# Nanobody variants against a DUF370 domain-containing protein

The starting design is a 123-residue nanobody (VHH) modelled against a DUF370 domain-containing protein from Eubacteriales.

Target sequence: MIYMYIHIGGDITLPSDKIIGIFDIEKTSVNKDVNDYLMKLQKQGRIYYVSYDMPKSFIVTKDYVYISNVSVFTLKRRFADNEIRSEI

Starting design: QVQLQESGGGLVQAGGSLRLSCTTSGFDDSLFLVSWFRQAPGEEREFVGAIQVGNGRTDYADSVKGRFTISRDNAKNTFYLQMNSLKTEDTAVYYCAAGGLVDLLRSGEYPYWGQGTQVTVSS

Predicted structure:
Amino acid sequence: MIYMYIHIGGDITLPSDKIIGIFDIEKTSVNKDVNDYLMKLQKQGRIYYVSYDMPKSFIVTKDYVYISNVSVFTLKRRFADNEIRSEI
Amino acid sequence: QVQLQESGGGLVQAGGSLRLSCTTSGFDDSLFLVSWFRQAPGEEREFVGAIQVGNGRTDYADSVKGRFTISRDNAKNTFYLQMNSLKTEDTAVYYCAAGGLVDLLRSGEYPYWGQGTQVTVSS
């Protein structure tokens, strides 16, 4: 593998080194502090919807938070696969 | 309070065009995502396309890409679905749906729906 990109849903791929965190929407969306953070980003235009299906995860980067229909489990597997290939 | 109203449906010949409108009220600054869905008789409701209010990004189902376009009239809080190159398989009741970010993240479902407008495409 020569480059480090993760497909996060829709037609969006992100450089893996720009991903700060991957979070489960169901487990985190009931947290008031998380909701306040996301609402602030929405007002700044920094929320990026990548898919029209039921959202399952959000991916935090420096510039945007991406709302994705891909599960955290799947995203973490994709991330781990890239890390393994990069080491080889 | 929060209301969505579709309009612009009707009968159109295959290959023709039609523009649907979704007028929104009661959302203040909280509106995040507006989507169009359609449902033909005996079928499940199908996603057509969506627009993210804050940045104008649009996304479409593969079956309508290149033929349908979603846009917004900021002055009137109205969202449009422009349907070009219509096919008989586009015949359905079309719905707009909308929600704020937190509502969509909490349930994964749109909390607000219009009552629908019929689009019939004849050959």

Numbering runs sequentially along each chain and follows no antibody scheme. All structures and binding outcomes here are computational estimates, and none has been measured.

In CDR1, binder F32 rests against target Q42 and I47, and binder L33 against target Y49. Framework F47 meets target Y52. From CDR2, Q52 and R57 hydrogen-bond to the target strand spanning I47 to Y49, and R57 forms a salt bridge with target D11. CDR3 lays L101 and V102 along the target helix bearing N35, L38, M39 and Q42, while its L105 reaches target I25, P55 and I67.

Each variant is compared with the template, the best design so far. Replacements always refer to the binder.

## CDR3 and the target loop

V102L+G108M changes a valine touching target N35 and M39 and a glycine that only grazes target M54 and P55. Predicted affinity rises sharply, and this variant becomes the template. Binder L102 keeps the valine's partners, while M108 lies against target Y49, Y52 and P55. Larger nonpolar side chains probably fill the interface better, although neither replacement can be credited alone.

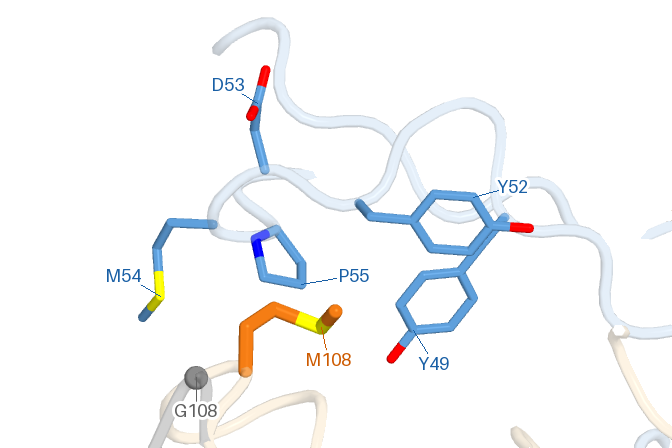
G108M near target Y49, Y52 and P55, with the old binder laid onto the new pose (old residue gray, new orange, target blue). Only one of the repeated predictions is pictured each time, with dashes for its possible hydrogen bonds; the description keeps to bonds found in a majority of the models.

L31T+M108H alters a CDR1 leucine whose backbone hydrogen-bonds to target Q42, together with the methionine against target Y49, Y52 and P55. The pair is predicted to bind more weakly. Threonine preserves the backbone bond, whereas histidine contacts target M54 and P55 but neither tyrosine. A polar ring may suit this patch less well, though the two effects are not separated.

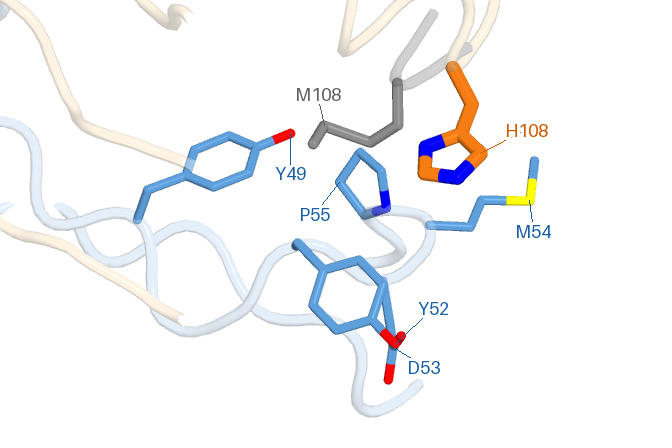
M108H beside target Y49, Y52, M54 and P55.

S107F replaces a serine in marginal contact with target M54. It is predicted to bind far worse. The phenylalanine finds no steady partner, and contacts shift elsewhere, with binder L101 leaving target Y49. The bulky ring may disturb CDR3 while offering nothing in return.

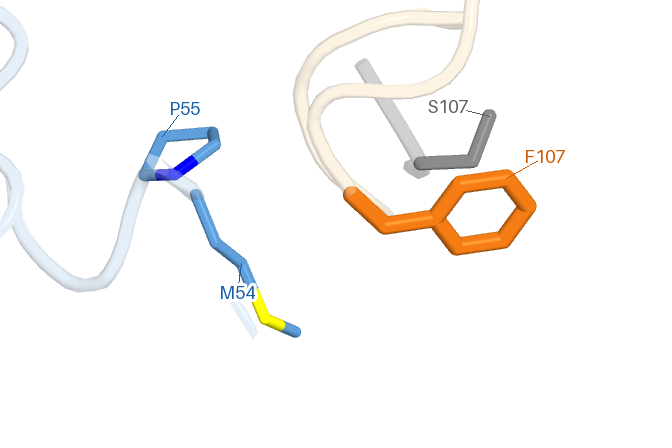
S107F with target M54 and P55.

## CDR1 and CDR2 along the target strand

N55Y removes a CDR2 asparagine that hydrogen-bonds to the backbone of target I47. Predicted affinity falls steeply. The tyrosine gives up that bond and leans on target Y64, while neighbouring CDR2 contacts rearrange. A large ring seems poorly suited to this spot beside the strand.

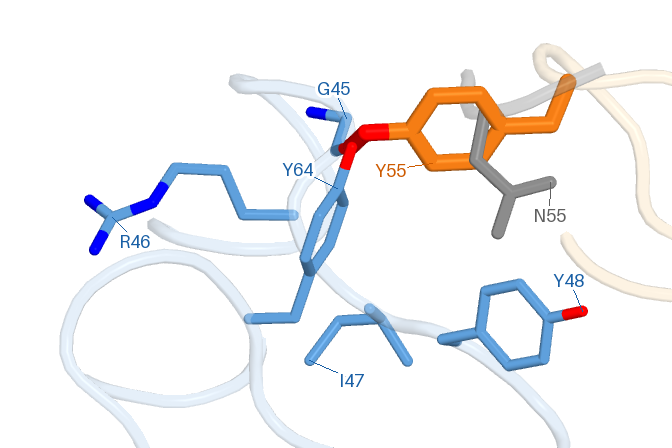
N55Y near target I47, Y48 and Y64.

In L33W, tryptophan replaces a CDR1 leucine resting on target Y52. This is predicted to destabilize the complex severely. No reliable binding pose emerges, so new contacts cannot be assigned. The indole may be too large for the space beside the target tyrosines.

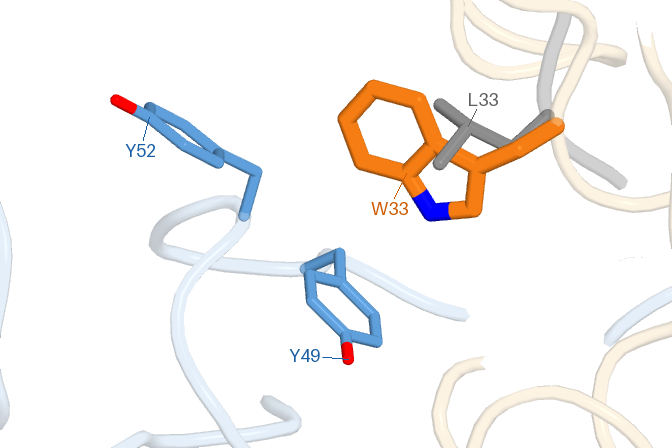
L33W with target Y49 and Y52.

D59Y changes a CDR2 aspartate that touches and hydrogen-bonds to target Y52. The variant is predicted to bind more tightly and is adopted as the template. The new tyrosine lies across target Y49, S51 and Y52 and hydrogen-bonds to the Y49 backbone. Its advantage probably comes from combining a broad ring with a hydroxyl that reaches the strand.

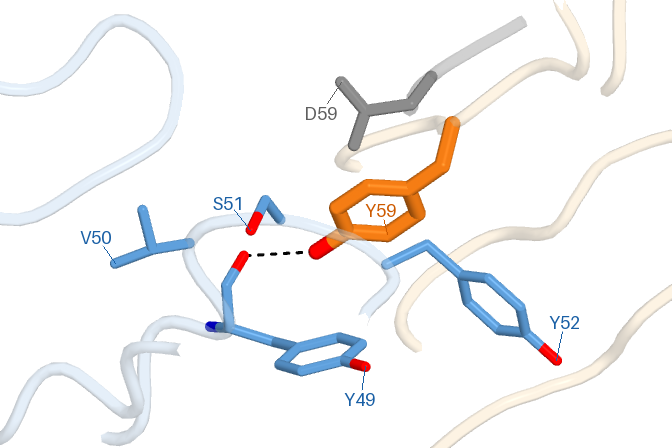
D59Y alongside target Y49, V50, S51 and Y52.

## Around target Y48 and Y49

F32Y adds a hydroxyl to the CDR1 ring seated among target Q42, I47 and Y49. The addition is predicted to impair binding greatly. The nanobody can no longer be placed with confidence, perhaps because the site is too snug for an extra polar group.

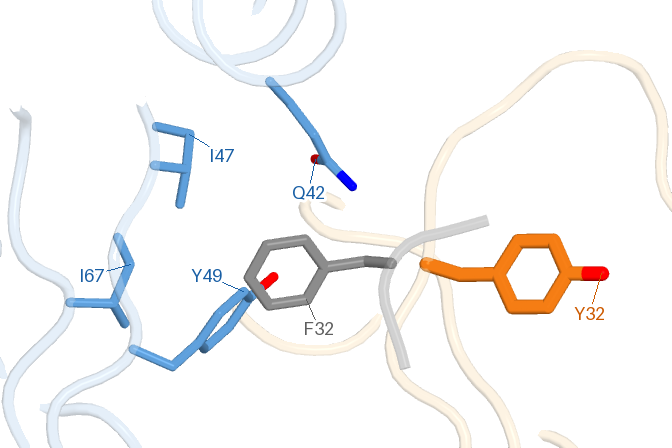
F32Y among target Q42, I47, Y49 and I67.

L104D puts aspartate in place of a CDR3 leucine that contacts target Y49. A large fall in predicted affinity follows, and the pose becomes uncertain. Burying a charge where a hydrocarbon met an aromatic ring is likely to be costly.

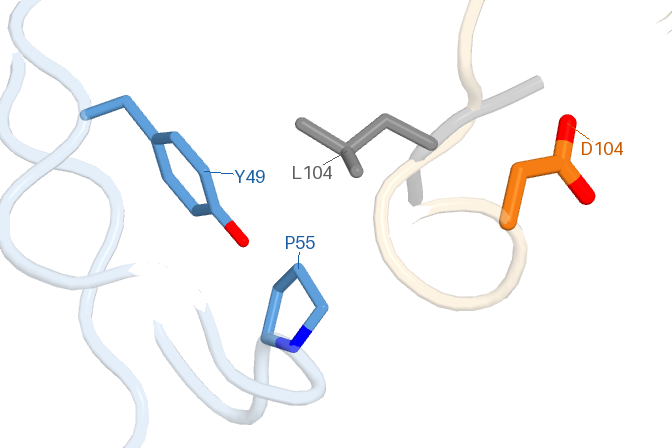
L104D near target Y49 and P55, with the variant laid onto the template's pose.

R57M replaces the CDR2 arginine that forms a salt bridge with target D11, lies along target Y48, and hydrogen-bonds to that tyrosine and to the target backbone at Y49 and V50. The variant is predicted to bind much more weakly. Methionine retains only the nonpolar contact with Y48, suggesting that length cannot substitute for arginine's polar network.

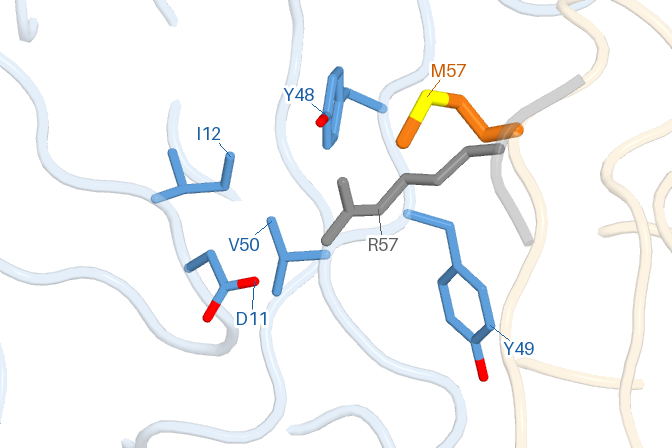
R57M with target D11, Y48, Y49 and V50.

R57S exchanges the same arginine, linked to target D11 and Y48 through V50, for a small polar residue. Predicted affinity drops sharply. Serine merely brushes target Y48. It can form hydrogen bonds, but appears too short to reach the arginine's partners.

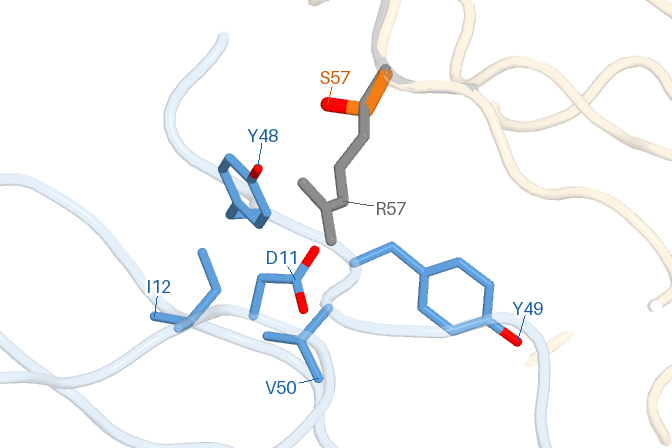
R57S with target D11, Y48, Y49 and V50.

## Where the target strand meets the loop

Q52E+M108G changes the CDR2 glutamine bonded to the target backbone at I47 and Y49, and the methionine that now spans target Y52 through P55. Together they are predicted to destabilize the complex strongly, and no dependable pose results. Glutamate cannot donate hydrogen bonds as the amide does, and glycine has no side chain to cover the loop. Either or both could be responsible.

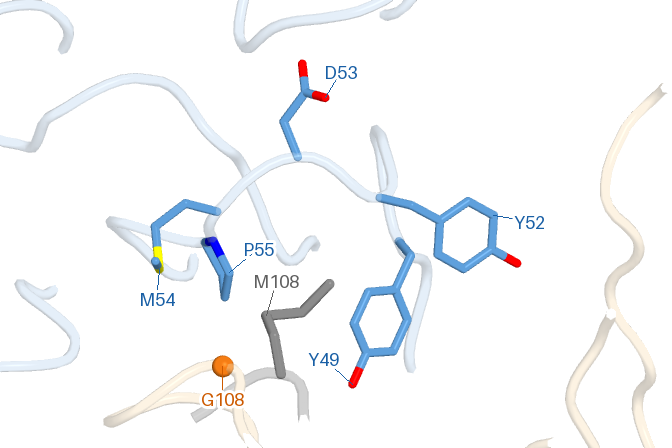
M108G beside target Y52, D53, M54 and P55.

S35K+Y59F alters a serine that skims target Y52 and the tyrosine lying across target Y49, S51 and Y52. This variant is predicted to bind worse. Lysine makes only glancing contact with the two target tyrosines. Phenylalanine still meets both, but loses target S51 and the bond to the Y49 backbone. The missing hydroxyl is a plausible cause, although the lysine may contribute.

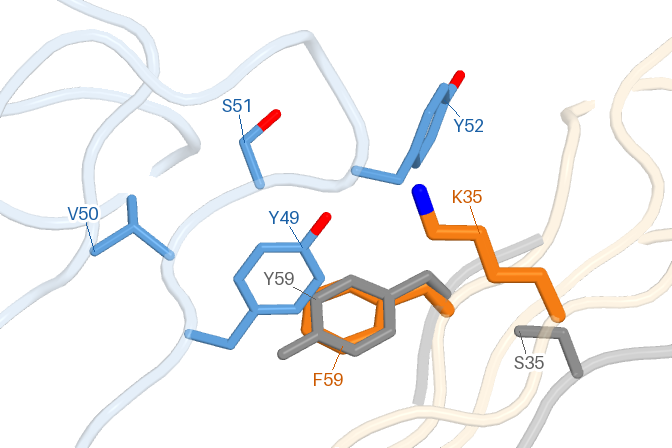
S35K+Y59F near target Y49, S51 and Y52.

R57F places an aromatic ring where arginine engages target D11 and Y48 through V50. It is predicted to impair binding severely. The ring touches only target Y48, and binder Q52 loses its bond to the target Y49 backbone. As with methionine and serine, the likely deficit is arginine's combination of reach and polar bonding.

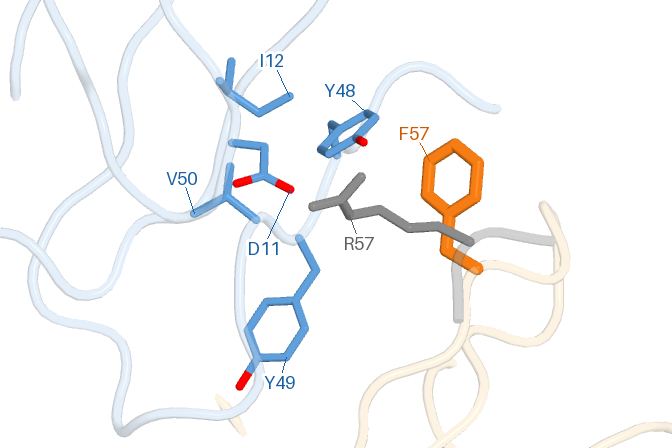
R57F with target D11, Y48, Y49 and V50.

## CDR3 and the neighbouring CDR1

G99I adds a branched side chain at a CDR3 glycine with no steady target contact. The replacement is predicted to improve binding and is carried into the template. Isoleucine also lacks a steady target partner, and binder M108 loses contact with target P55, so the contacts do not explain the gain. Support for the shape of CDR3 is one possibility.

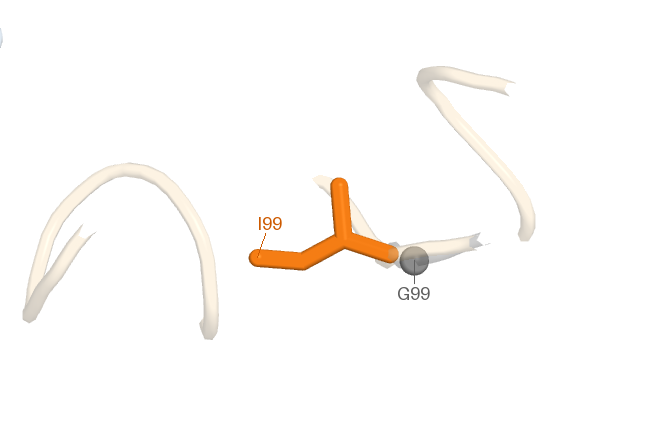
G99I, with no target residue close enough to be drawn.

F32T substitutes a small polar residue for the ring against target Q42, I47 and Y49. The variant is predicted to bind far more weakly. Threonine hydrogen-bonds to target Q42 and Y49 and still touches Y49, but no longer reaches I47. The new bonds apparently cannot repay the lost nonpolar surface. Together with F32Y, this suggests a site fitted to an unsubstituted ring.

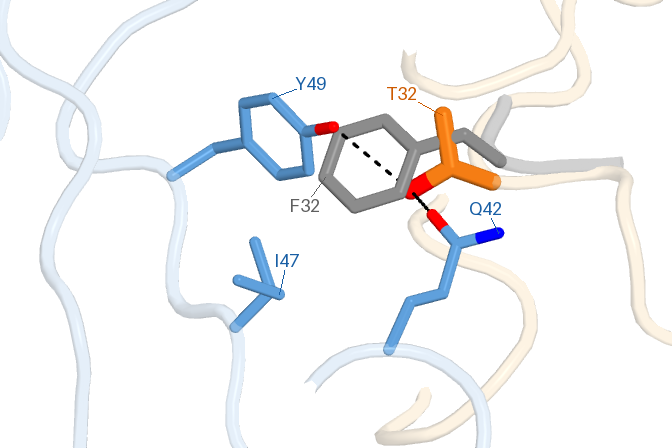
F32T among target Q42, I47 and Y49.

L104P introduces proline at the leucine adjoining target Y49. Predicted affinity falls markedly, and the binding geometry is left unresolved. Like aspartate, proline probably forfeits leucine's fit against the tyrosine, and it may also distort the CDR3 backbone.

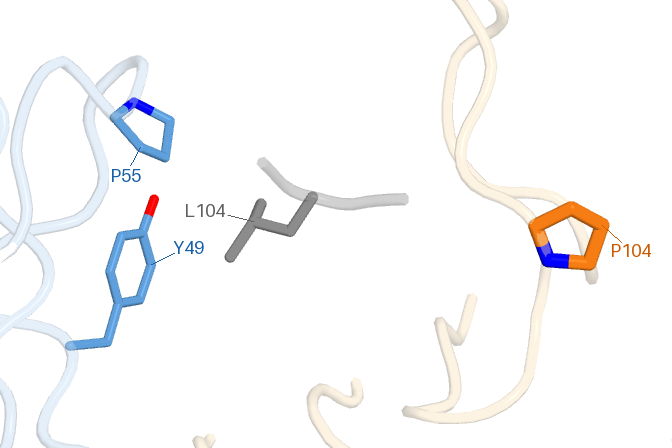
L104P near target Y49 and P55, with the variant laid onto the template's pose.

R106I replaces a CDR3 arginine that scarcely reaches target M54. Predicted binding is essentially unchanged, and the template is retained. Isoleucine makes the same faint contact, suggesting that neither side chain contributes much to the interface.

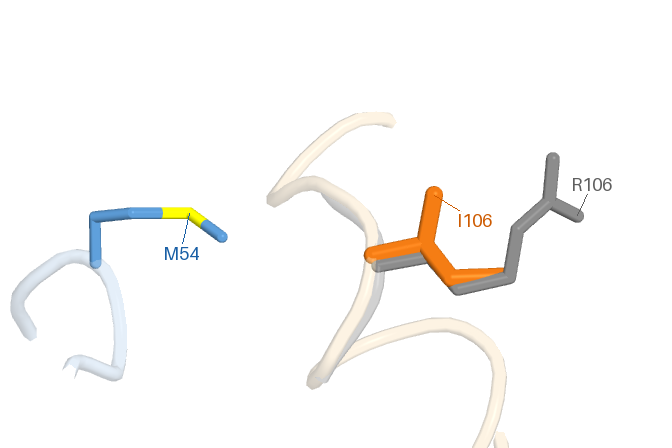
R106I beside target M54.

## Along the target helix

L31F enlarges the CDR1 residue whose backbone hydrogen-bonds to target Q42. Predicted affinity stays about level, and the template keeps its leucine. The bond persists, as it does with threonine, presumably because it needs no particular side chain. The salt bridge from binder R57 to target D11 disappears, hinting that this bridge alone does not account for the arginine's value.

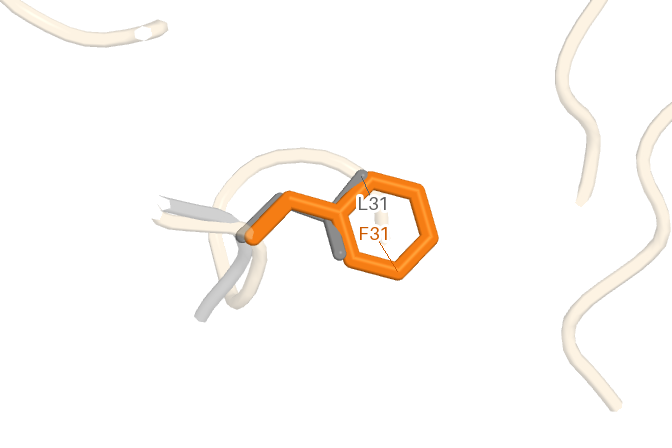
L31F, with no target residue near enough to be shown.

L101S changes the CDR3 leucine nestled among target L38, M39, Q42 and I47. The variant is predicted to bind much worse and yields no trustworthy pose. Serine is probably too small and polar to fill this largely hydrophobic patch between helix and strand.

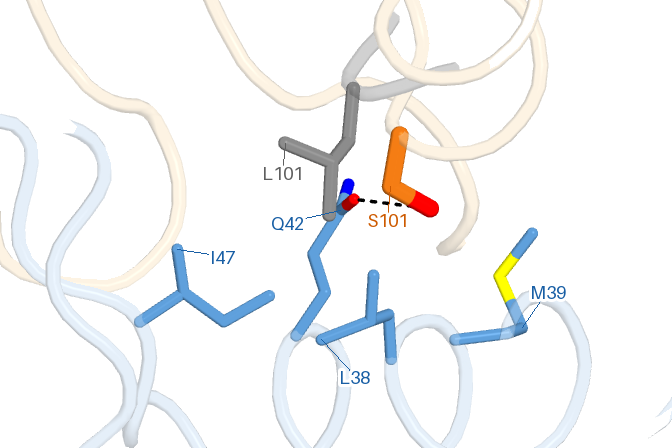
L101S among target L38, M39, Q42 and I47.

## What the target wants from a binder

The best design overall carries D59Y+G99I+V102L+G108M. It is predicted to bind far more tightly than the start, and its interface is modelled with confidence.

Final design: QVQLQESGGGLVQAGGSLRLSCTTSGFDDSLFLVSWFRQAPGEEREFVGAIQVGNGRTYYADSVKGRFTISRDNAKNTFYLQMNSLKTEDTAVYYCAAIGLLDLLRSMEYPYWGQGTQVTVSS

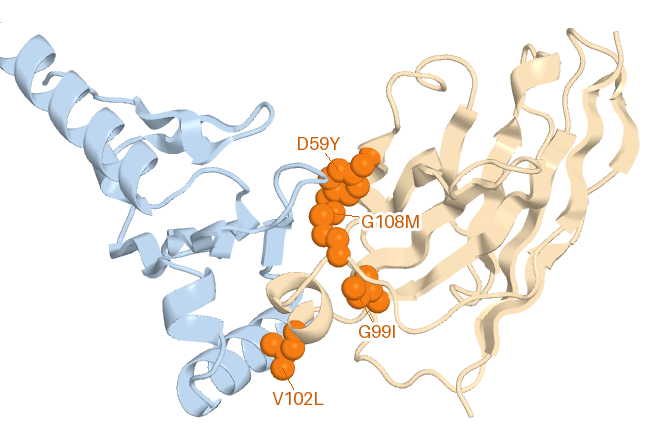
The whole final complex, with the target pale blue, the binder pale orange and side chains that differ from the start as orange spheres.

The predictions favor a binder that hydrogen-bonds along the target backbone from I47 to V50 and covers the flanking surfaces with nonpolar side chains. CDR2 supplies those bonds through the amide of Q52, the long guanidinium-tipped R57 and the aromatic Y59. Binder F32 and L101 provide hydrophobic bulk between the target's helix and strand, while binder L33 and L104 offer medium-sized aliphatic surfaces to target Y49. Binder L102 and M108, favored as a pair, cover the helix and loop respectively. Isoleucine is preferred to glycine at binder position 99 despite making no steady contact. Binder F47, A50 and Y110 surround target Y52, and binder L105 adds a hydrophobic contact, though no variant probes these positions.

The predictions tolerate phenylalanine at binder position 31 and isoleucine at 106. They disfavor bulky aromatics at 33, 55 and 107, hydroxyl-bearing residues at 32 and 101, aspartate or proline at 104, and replacements that strip position 57 of its polar network.